The target is a DUF7344 domain-containing protein from Halobacteriales, possibly just one domain of it: MTHGVDEATVRDKRLEDAGIDSNRLGDALDDPHCQYLLQYLRDTTGSASISDCATYVVSQITDSPQEEVSDDVLRRVQTWFYHGQLPMLDEHGVVEFDPDSRTVRLADDSPV

The starting binder is a nanobody: QVKLEESGGGLVQAGGSLRLSCAASGRTQGVYYMGWFRQTPGKERELVAAIYIGSGYTHYADSVKGRFTISRDNAKSTVYLQMNSLKPEDTAVYYCAAFDLITFEEYWGPGTQVTVSS

Predicted complex (target, then binder):
Amino acid sequence: MTHGVDEATVRDKRLEDAGIDSNRLGDALDDPHCQYLLQYLRDTTGSASISDCATYVVSQITDSPQEEVSDDVLRRVQTWFYHGQLPMLDEHGVVEFDPDSRTVRLADDSPV
Amino acid sequence: QVKLEESGGGLVQAGGSLRLSCAASGRTQGVYYMGWFRQTPGKERELVAAIYIGSGYTHYADSVKGRFTISRDNAKSTVYLQMNSLKPEDTAVYYCAAFDLITFEEYWGPGTQVTVSS
């Protein structure tokens, strides 16, 4: 049983119950980096840095120890988190992204 | 490997419009984000607009919101930037960028000059 398929179905239902347009947001949330990011944030008390989020996500996607993730890869992933993924999740009330401090947390009333 | 080629730059008067295109070719299966950045001499490259290729979600810099629109074609191999109500401060070299979320490789086009005269 694949992890992403089951969780995506449950998540889409919760988004619809909350009145959120699940078509666009649900497609983005099926992205493995988004799934790992949200998994990390659910397990983190308070805010996490973009750097810690990127390290976790890359290690999960590559199935590699976090200490083996290169600085170049982390820099690139943080850039696209900062400009794309985190603003999207923030706009839809999934996370609270602070671009000045470069930190993120799950929103208190996150639908996911 | 992914190749990016920009087109559509040029000279335009303030208040005018331009449409930039960025064609992606090669191994594009993992390219999930594409966007436009711009740079003026002596300044860092700044984001203008980005699009999440799968969902079509878009993000814009505050300075261009309401004036610029990023979009993609049906094949998801070309990304466009429609630039309306252009101002002299929009003058810059515009770069197309793509990010492959599977390989974590970042790709850049050679850039296209946009010049807005007053």

The site is mostly helical. Target Trp80 lies against binder Tyr33, Phe37, Ala97 and Phe99. On one side, CDR3 sets Phe104 among the target's Val58, Ile61, Val73 and Val77; on the other, CDR2 brings Tyr52 to target Asp31 and Tyr57 to target Met88, Glu91 and His92. Numbering is sequential along each chain and follows no antibody scheme. Every structure and binding outcome here is computed, and none is measured.

Once binder Tyr33 is changed to Ser, the predicted interaction is severely undermined. This CDR1 ring rests on target Trp80 and Gln85, and with serine the nanobody cannot be placed reliably. Serine may be too short to engage that pair.

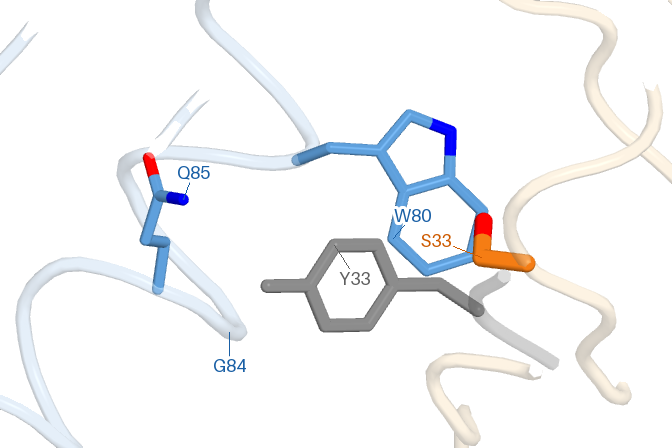
Tyr33 to Ser, with the old side chain gray, the new one orange, and target Trp80, Gly84 and Gln85 blue. The close-ups each come from a single predicted structure, whose polar contacts are dashed; only those that persist from model to model count as bonds in the text.

Binder Tyr33 to Phe with Phe99 to Met presumably makes the design inferior to the running best, still the starting sequence. The first mutation removes a hydroxyl near target Gln85, and the second takes a ring away from target Arg76, Val77 and Trp80. No dependable pose emerges, and either loss could be responsible.

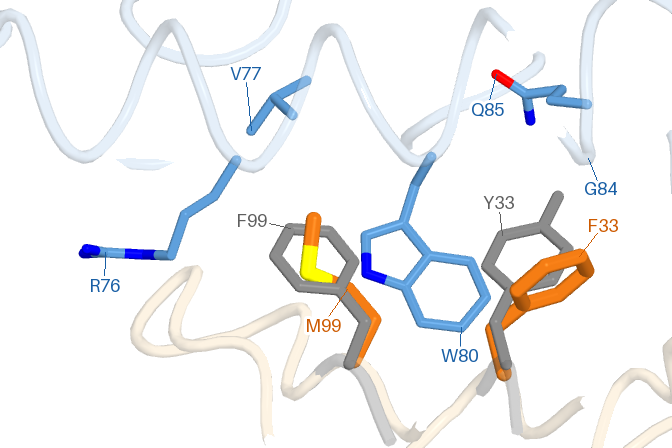
Tyr33 to Phe and Phe99 to Met, beside target Arg76, Val77, Trp80 and Gln85.

Binder Tyr33 to His with Leu101 to Ser: a far better predicted binder. The smaller ring keeps target Trp80 and Gln85 and adds Gly84. In CDR3, Ser101 still lies against the target's own His33 and now hydrogen-bonds to it through the binder backbone. Trimming both side chains may let the loops settle closer, though the credit cannot be divided. Both mutations are carried forward.

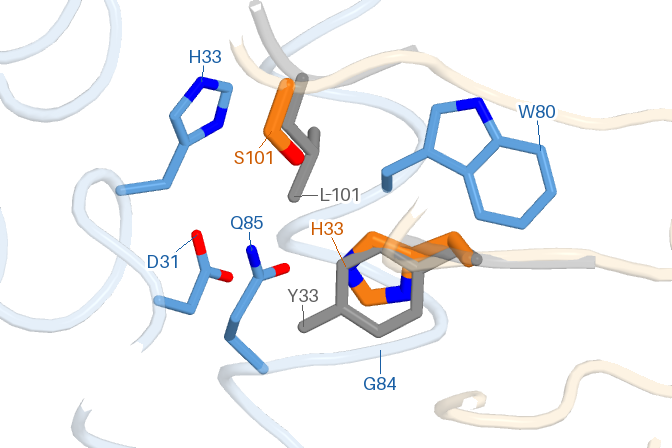
Tyr33 to His and Leu101 to Ser, with target His33, Trp80, Gly84 and Gln85.

The affinity computed for binder Gly35 to Glu with Tyr57 to Met trails the running best by a wide margin. Tyr57 hydrogen-bonds to target Glu91 and the Pro87 backbone; methionine makes neither bond and leans toward target Arg24 and Ala28. Glu35 meanwhile brings a charge near target Trp80 while making little contact. Either change could be costly.

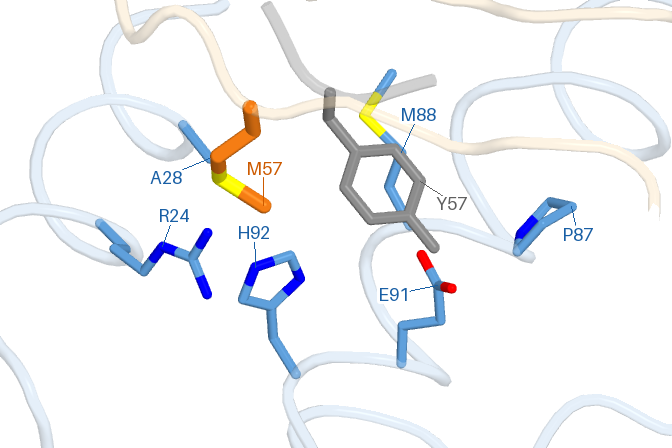
Tyr57 to Met, among target Arg24, Ala28, Pro87, Met88 and Glu91.

Binder Gly35 to Ser is probably a neutral change. Like glycine, serine only grazes target Trp80. Elsewhere, binder Lys65 gains a salt bridge to target Glu91 while contacts with target Gln85 are lost, perhaps an even trade. Gly35 stays.

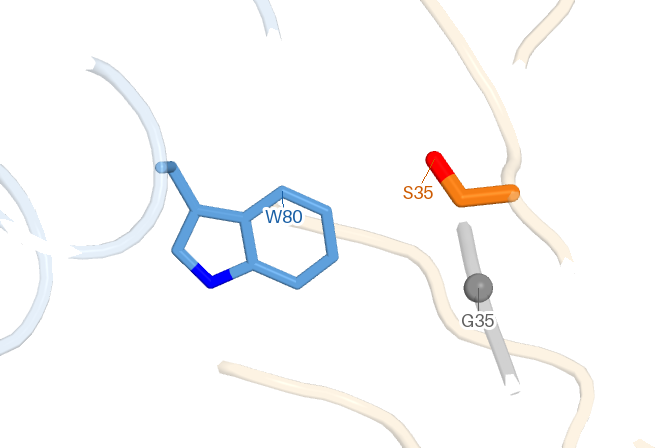
Gly35 to Ser, next to target Trp80.

The variant with binder Met34 to Ile and Ser55 to Asp is judged about equivalent to the running best in modelled binding. Position 34 hardly reaches target Trp80 with either side chain. Asp55 settles against target Arg24 and Met88, but binder Tyr57 loses its bond to the target Pro87 backbone. Neither mutation is kept.

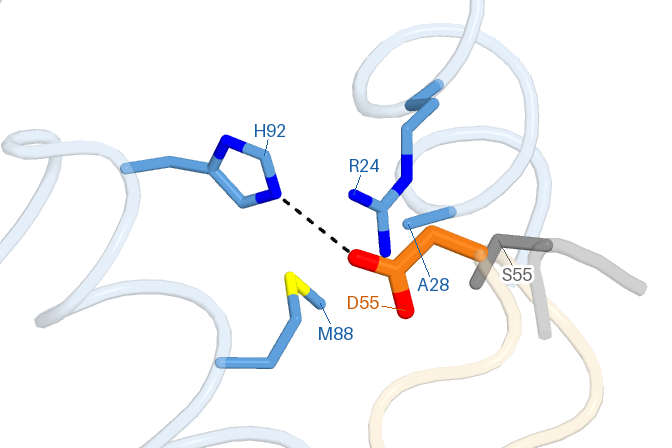
Ser55 to Asp, near target Arg24, Ala28, Met88 and His92.

Once binder Ser55 to Asn and Tyr57 to Phe are made, the predicted interaction is strengthened. Where serine only brushes target Arg24, Asn55 rests against it and hydrogen-bonds to its backbone. Phe57 gives up the tyrosine's hydrogen bonds but still covers target Pro87, Met88 and Glu91, suggesting that the hydroxyl is dispensable. The two CDR2 mutations enter the running best together.

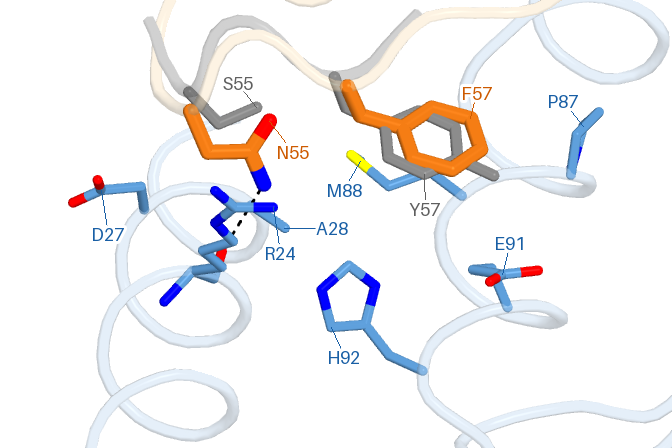
Ser55 to Asn and Tyr57 to Phe, with target Arg24, Pro87, Met88 and Glu91.

In terms of predicted binding, changing binder His33 to Asn makes the design superior to the running best. Histidine lies against target Trp80, Gly84 and Gln85; asparagine keeps the Trp80 contact and hydrogen-bonds to Gln85. This mutation stands alone, so the gain is its own, plausibly because a compact amide pairs well with the glutamine. Asn33 is carried forward.

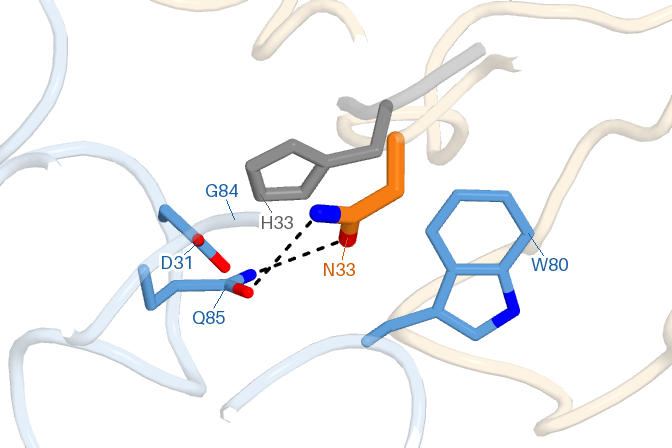
Binder His33 to Asn, beside target Asp31, Trp80, Gly84 and Gln85.

Binder Tyr52 to Asn: no real change in expected binding. The tyrosine spans target Ala28, Asp31, Gln85 and Met88, with a hydrogen bond to Asp31. Asparagine bonds to target Asp30 instead, and the pose shifts. New bonds from binder Asn33 to target Asp31 and from binder Asn55 to the target Asp27 backbone may offset the missing ring. The running best keeps Tyr52.

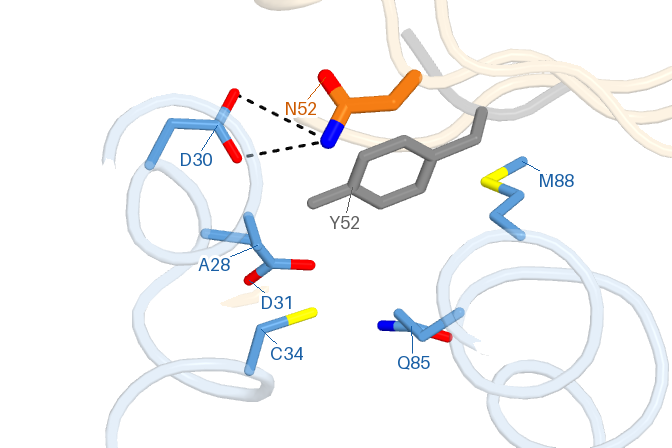
Tyr52 to Asn, with target Ala28, Asp30, Asp31, Gln85 and Met88.

The affinity predicted for binder Tyr52 to Asn with Phe104 to Tyr falls far below that of the running best. Tyr104 hydrogen-bonds to target His33 but loses Ile61 and Thr62, and in the shifted pose Asn52 finds no stable partner. Since Asn52 alone is tolerated, suspicion falls on the added hydroxyl in a largely nonpolar patch, or on the combination.

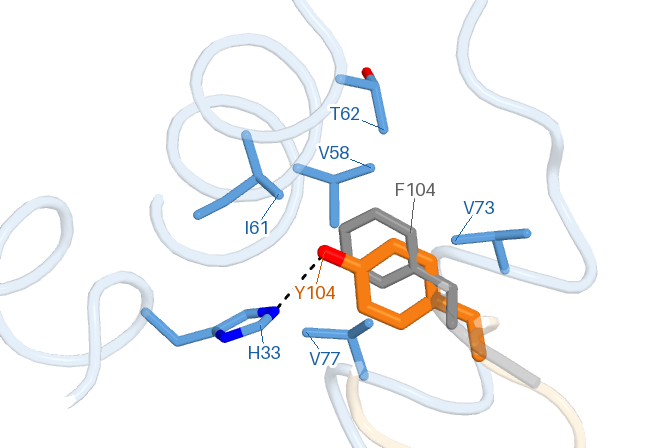
Phe104 to Tyr, among target His33, Val58, Ile61, Thr62, Val73 and Val77.

Binder Phe57 to Tyr with Phe99 to Gln probably gives a much worse design. Phe99 touches target His33, Arg76, Val77 and Trp80, whereas glutamine retains only Trp80. The nanobody moves, and Tyr57 leaves target Pro87 and Glu91 to bond with Asp31. Earlier designs accommodate Tyr57, so losing the broad nonpolar face at 99 seems the likelier cause.

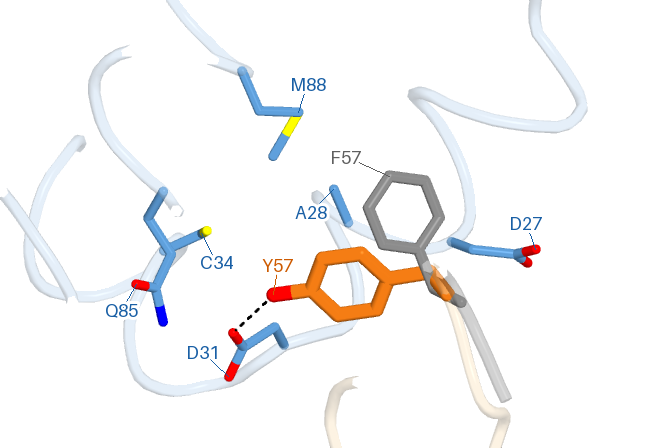
Phe57 to Tyr, with the old binder laid onto the new pose, near target Asp27, Ala28, Asp31 and Met88.

The variant with binder His59 to Phe and Phe104 to Pro is judged far worse in computed binding. In the running best, His59 sits on target His83 and Pro87, while Phe104 fills the valine-rich patch and bonds through its backbone to target Arg76. The variant has no trustworthy pose. Proline removes the ring and constrains the backbone, a plausible culprit, although this round does not isolate it.

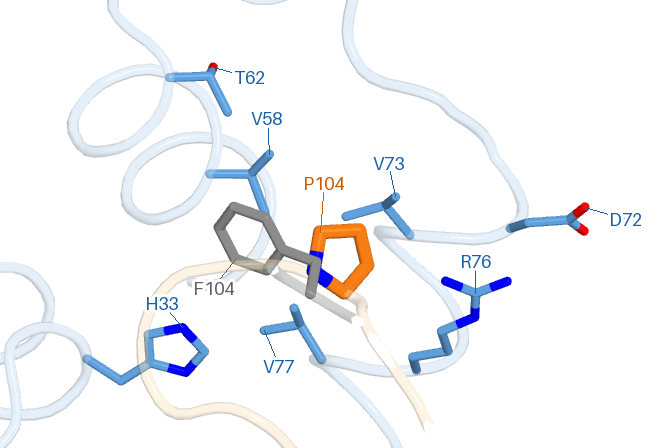
Phe104 to Pro, with the variant laid onto the earlier design's pose, beside target Val58, Val73, Arg76 and Val77.

Once binder Tyr52 to Trp and Ser101 to Tyr are made, the modelled interaction is weakened. Trp52 reaches target Gly84 and Met88 but loses the Asp31 bond, while Tyr101 touches target His33 and Phe81 without the earlier backbone bond. The pose changes, and binder Asn33 comes away from target Trp80 and Gln85. The extra bulk may keep the loops from seating as before.

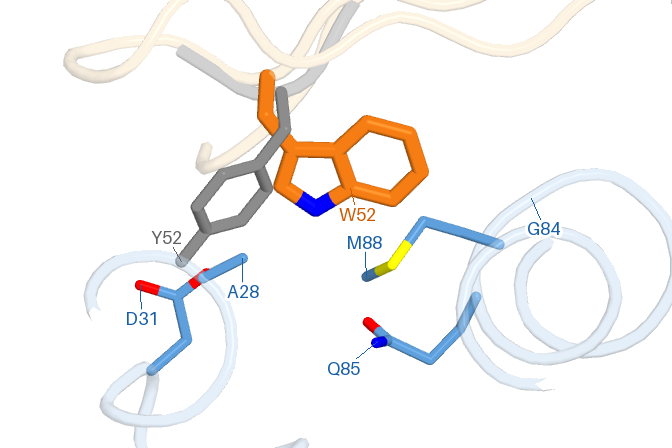
Tyr52 to Trp, with the old binder laid onto the new pose, near target Asp31, Gly84, Gln85 and Met88.

Binder Tyr52 to His with Phe104 to His presumably leaves the design inferior to the running best. His52 preserves the bond to target Asp31 but no longer reaches Gln85. His104 keeps most of the phenylalanine's neighbours and adds a bond to target His33. Burying a polar ring among valines may cost more than that bond returns, though binder Asn33 also loses its bond to target Gln85.

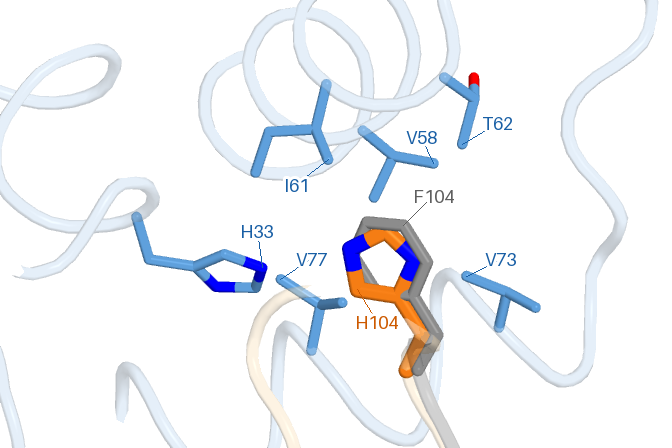
Phe104 to His, among target His33, Val58, Ile61, Val73 and Val77.

Binder Tyr32 to His with Asn55 to Tyr: a worse predicted binder. In the running best, Tyr32 of CDR1 leans on target Asp31, and Asn55 now bonds to the target Leu25 backbone while touching Leu25 and Met88. His32 scarcely reaches Asp31, and Tyr55 only skims target Arg24, so lost contact at either position could explain the decline.

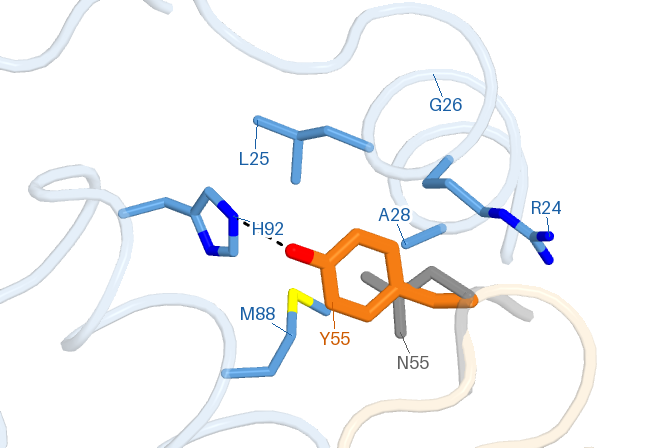
Asn55 to Tyr, beside target Arg24, Leu25 and Met88.

The affinity expected from binder Tyr32 to Ile with Asn55 to Ser lags far behind the running best. Isoleucine maintains contact with target Asp31, but serine loses the bond to target Leu25 and only brushes its surroundings. That again hints at a role for the amide, although the contacts do not explain so large a drop.

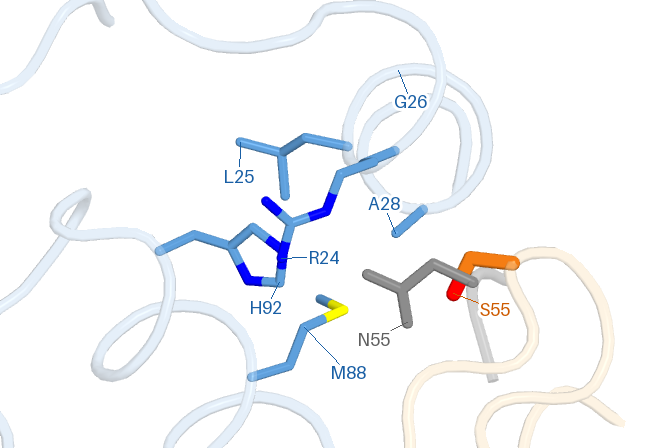
Asn55 to Ser, with target Arg24, Leu25, Ala28 and Met88.

Binder His59 to Tyr is probably neutral. Either ring lies against target His83 and Pro87, and the hydroxyl finds no new partner on the target. His59 stays.

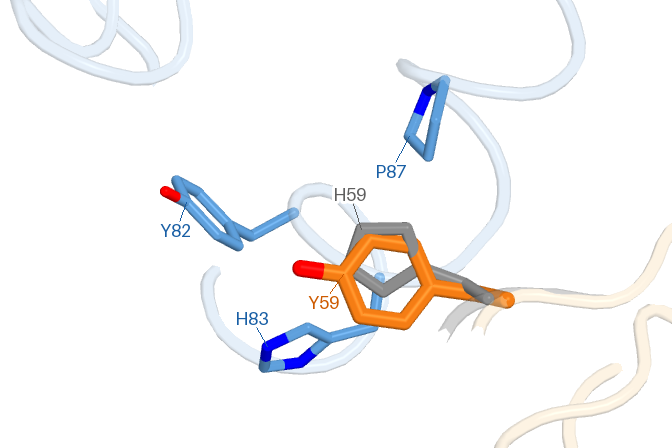
His59 to Tyr, next to target Tyr82, His83 and Pro87.

The variant with binder Phe57 to Trp is judged about level with the running best in predicted binding. The indole keeps target Met88, trades Pro87 and Glu91 for Leu25, Ala28 and Leu89, and hydrogen-bonds to His92. Binder Asn33 switches its bond from target Gln85 to Asp31, while binder Tyr52 loses its own Asp31 bond. Gains and losses apparently cancel, and Phe57 stays.

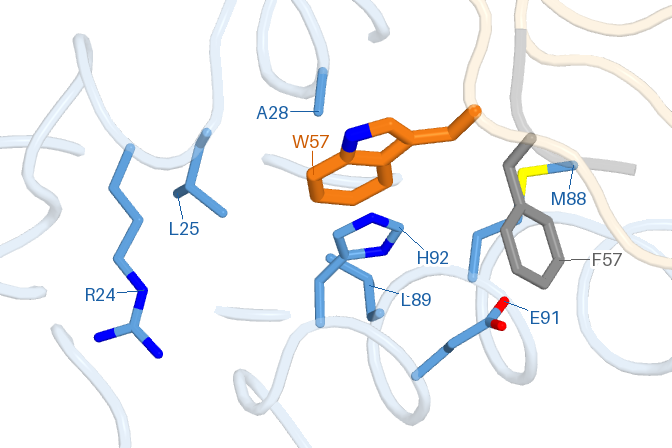
Phe57 to Trp, among target Leu25, Ala28, Met88, Leu89 and His92.

The best design overall comes from the eighth round and carries Tyr33 to Asn, Ser55 to Asn, Tyr57 to Phe and Leu101 to Ser. It is predicted to bind far better than the start, with a confidently modelled interface: QVKLEESGGGLVQAGGSLRLSCAASGRTQGVYNMGWFRQTPGKERELVAAIYIGNGFTHYADSVKGRFTISRDNAKSTVYLQMNSLKPEDTAVYYCAAFDSITFEEYWGPGTQVTVSS

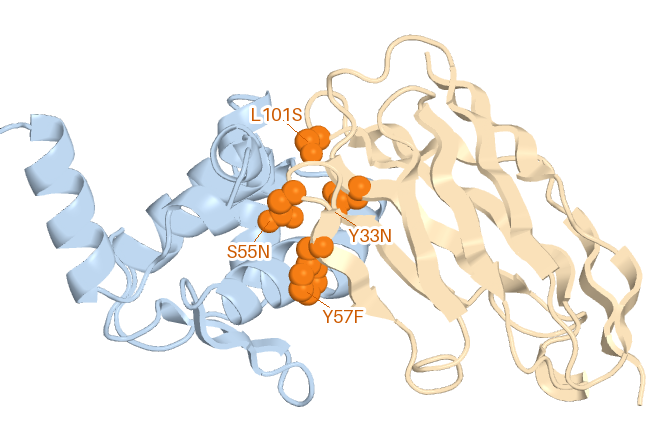
The whole final complex, with the target pale blue, the binder pale orange and the side chains that differ from the start as orange spheres.

Against this target, the predictions favor nonpolar rings on the helical surfaces and compact polar residues where hydrogen bonds are within reach. Binder Phe99 covers target Val77 and Trp80, binder Phe104 fills the target's valine and isoleucine patch, and Phe or Trp at binder 57 covers target Met88. Asparagine at binder 33, touching target Trp80 and bonding to Gln85, is the only improvement shown in isolation. Binder Asn55, which bonds to the target backbone, and Ser101, beside target His33, each arrive with a partner mutation. There is some freedom at binder 52, where Tyr or Asn serves, and at 59, where His or Tyr does, while Tyr32 seems best retained.

The predictions argue against serine at binder 33. On the less direct evidence of paired mutations, they also discourage replacing Phe99, putting polar rings or proline at 104, adding bulk at 52 and 101 together, combining a charge at 35 with loss of the ring at 57, and giving up the amide at 55.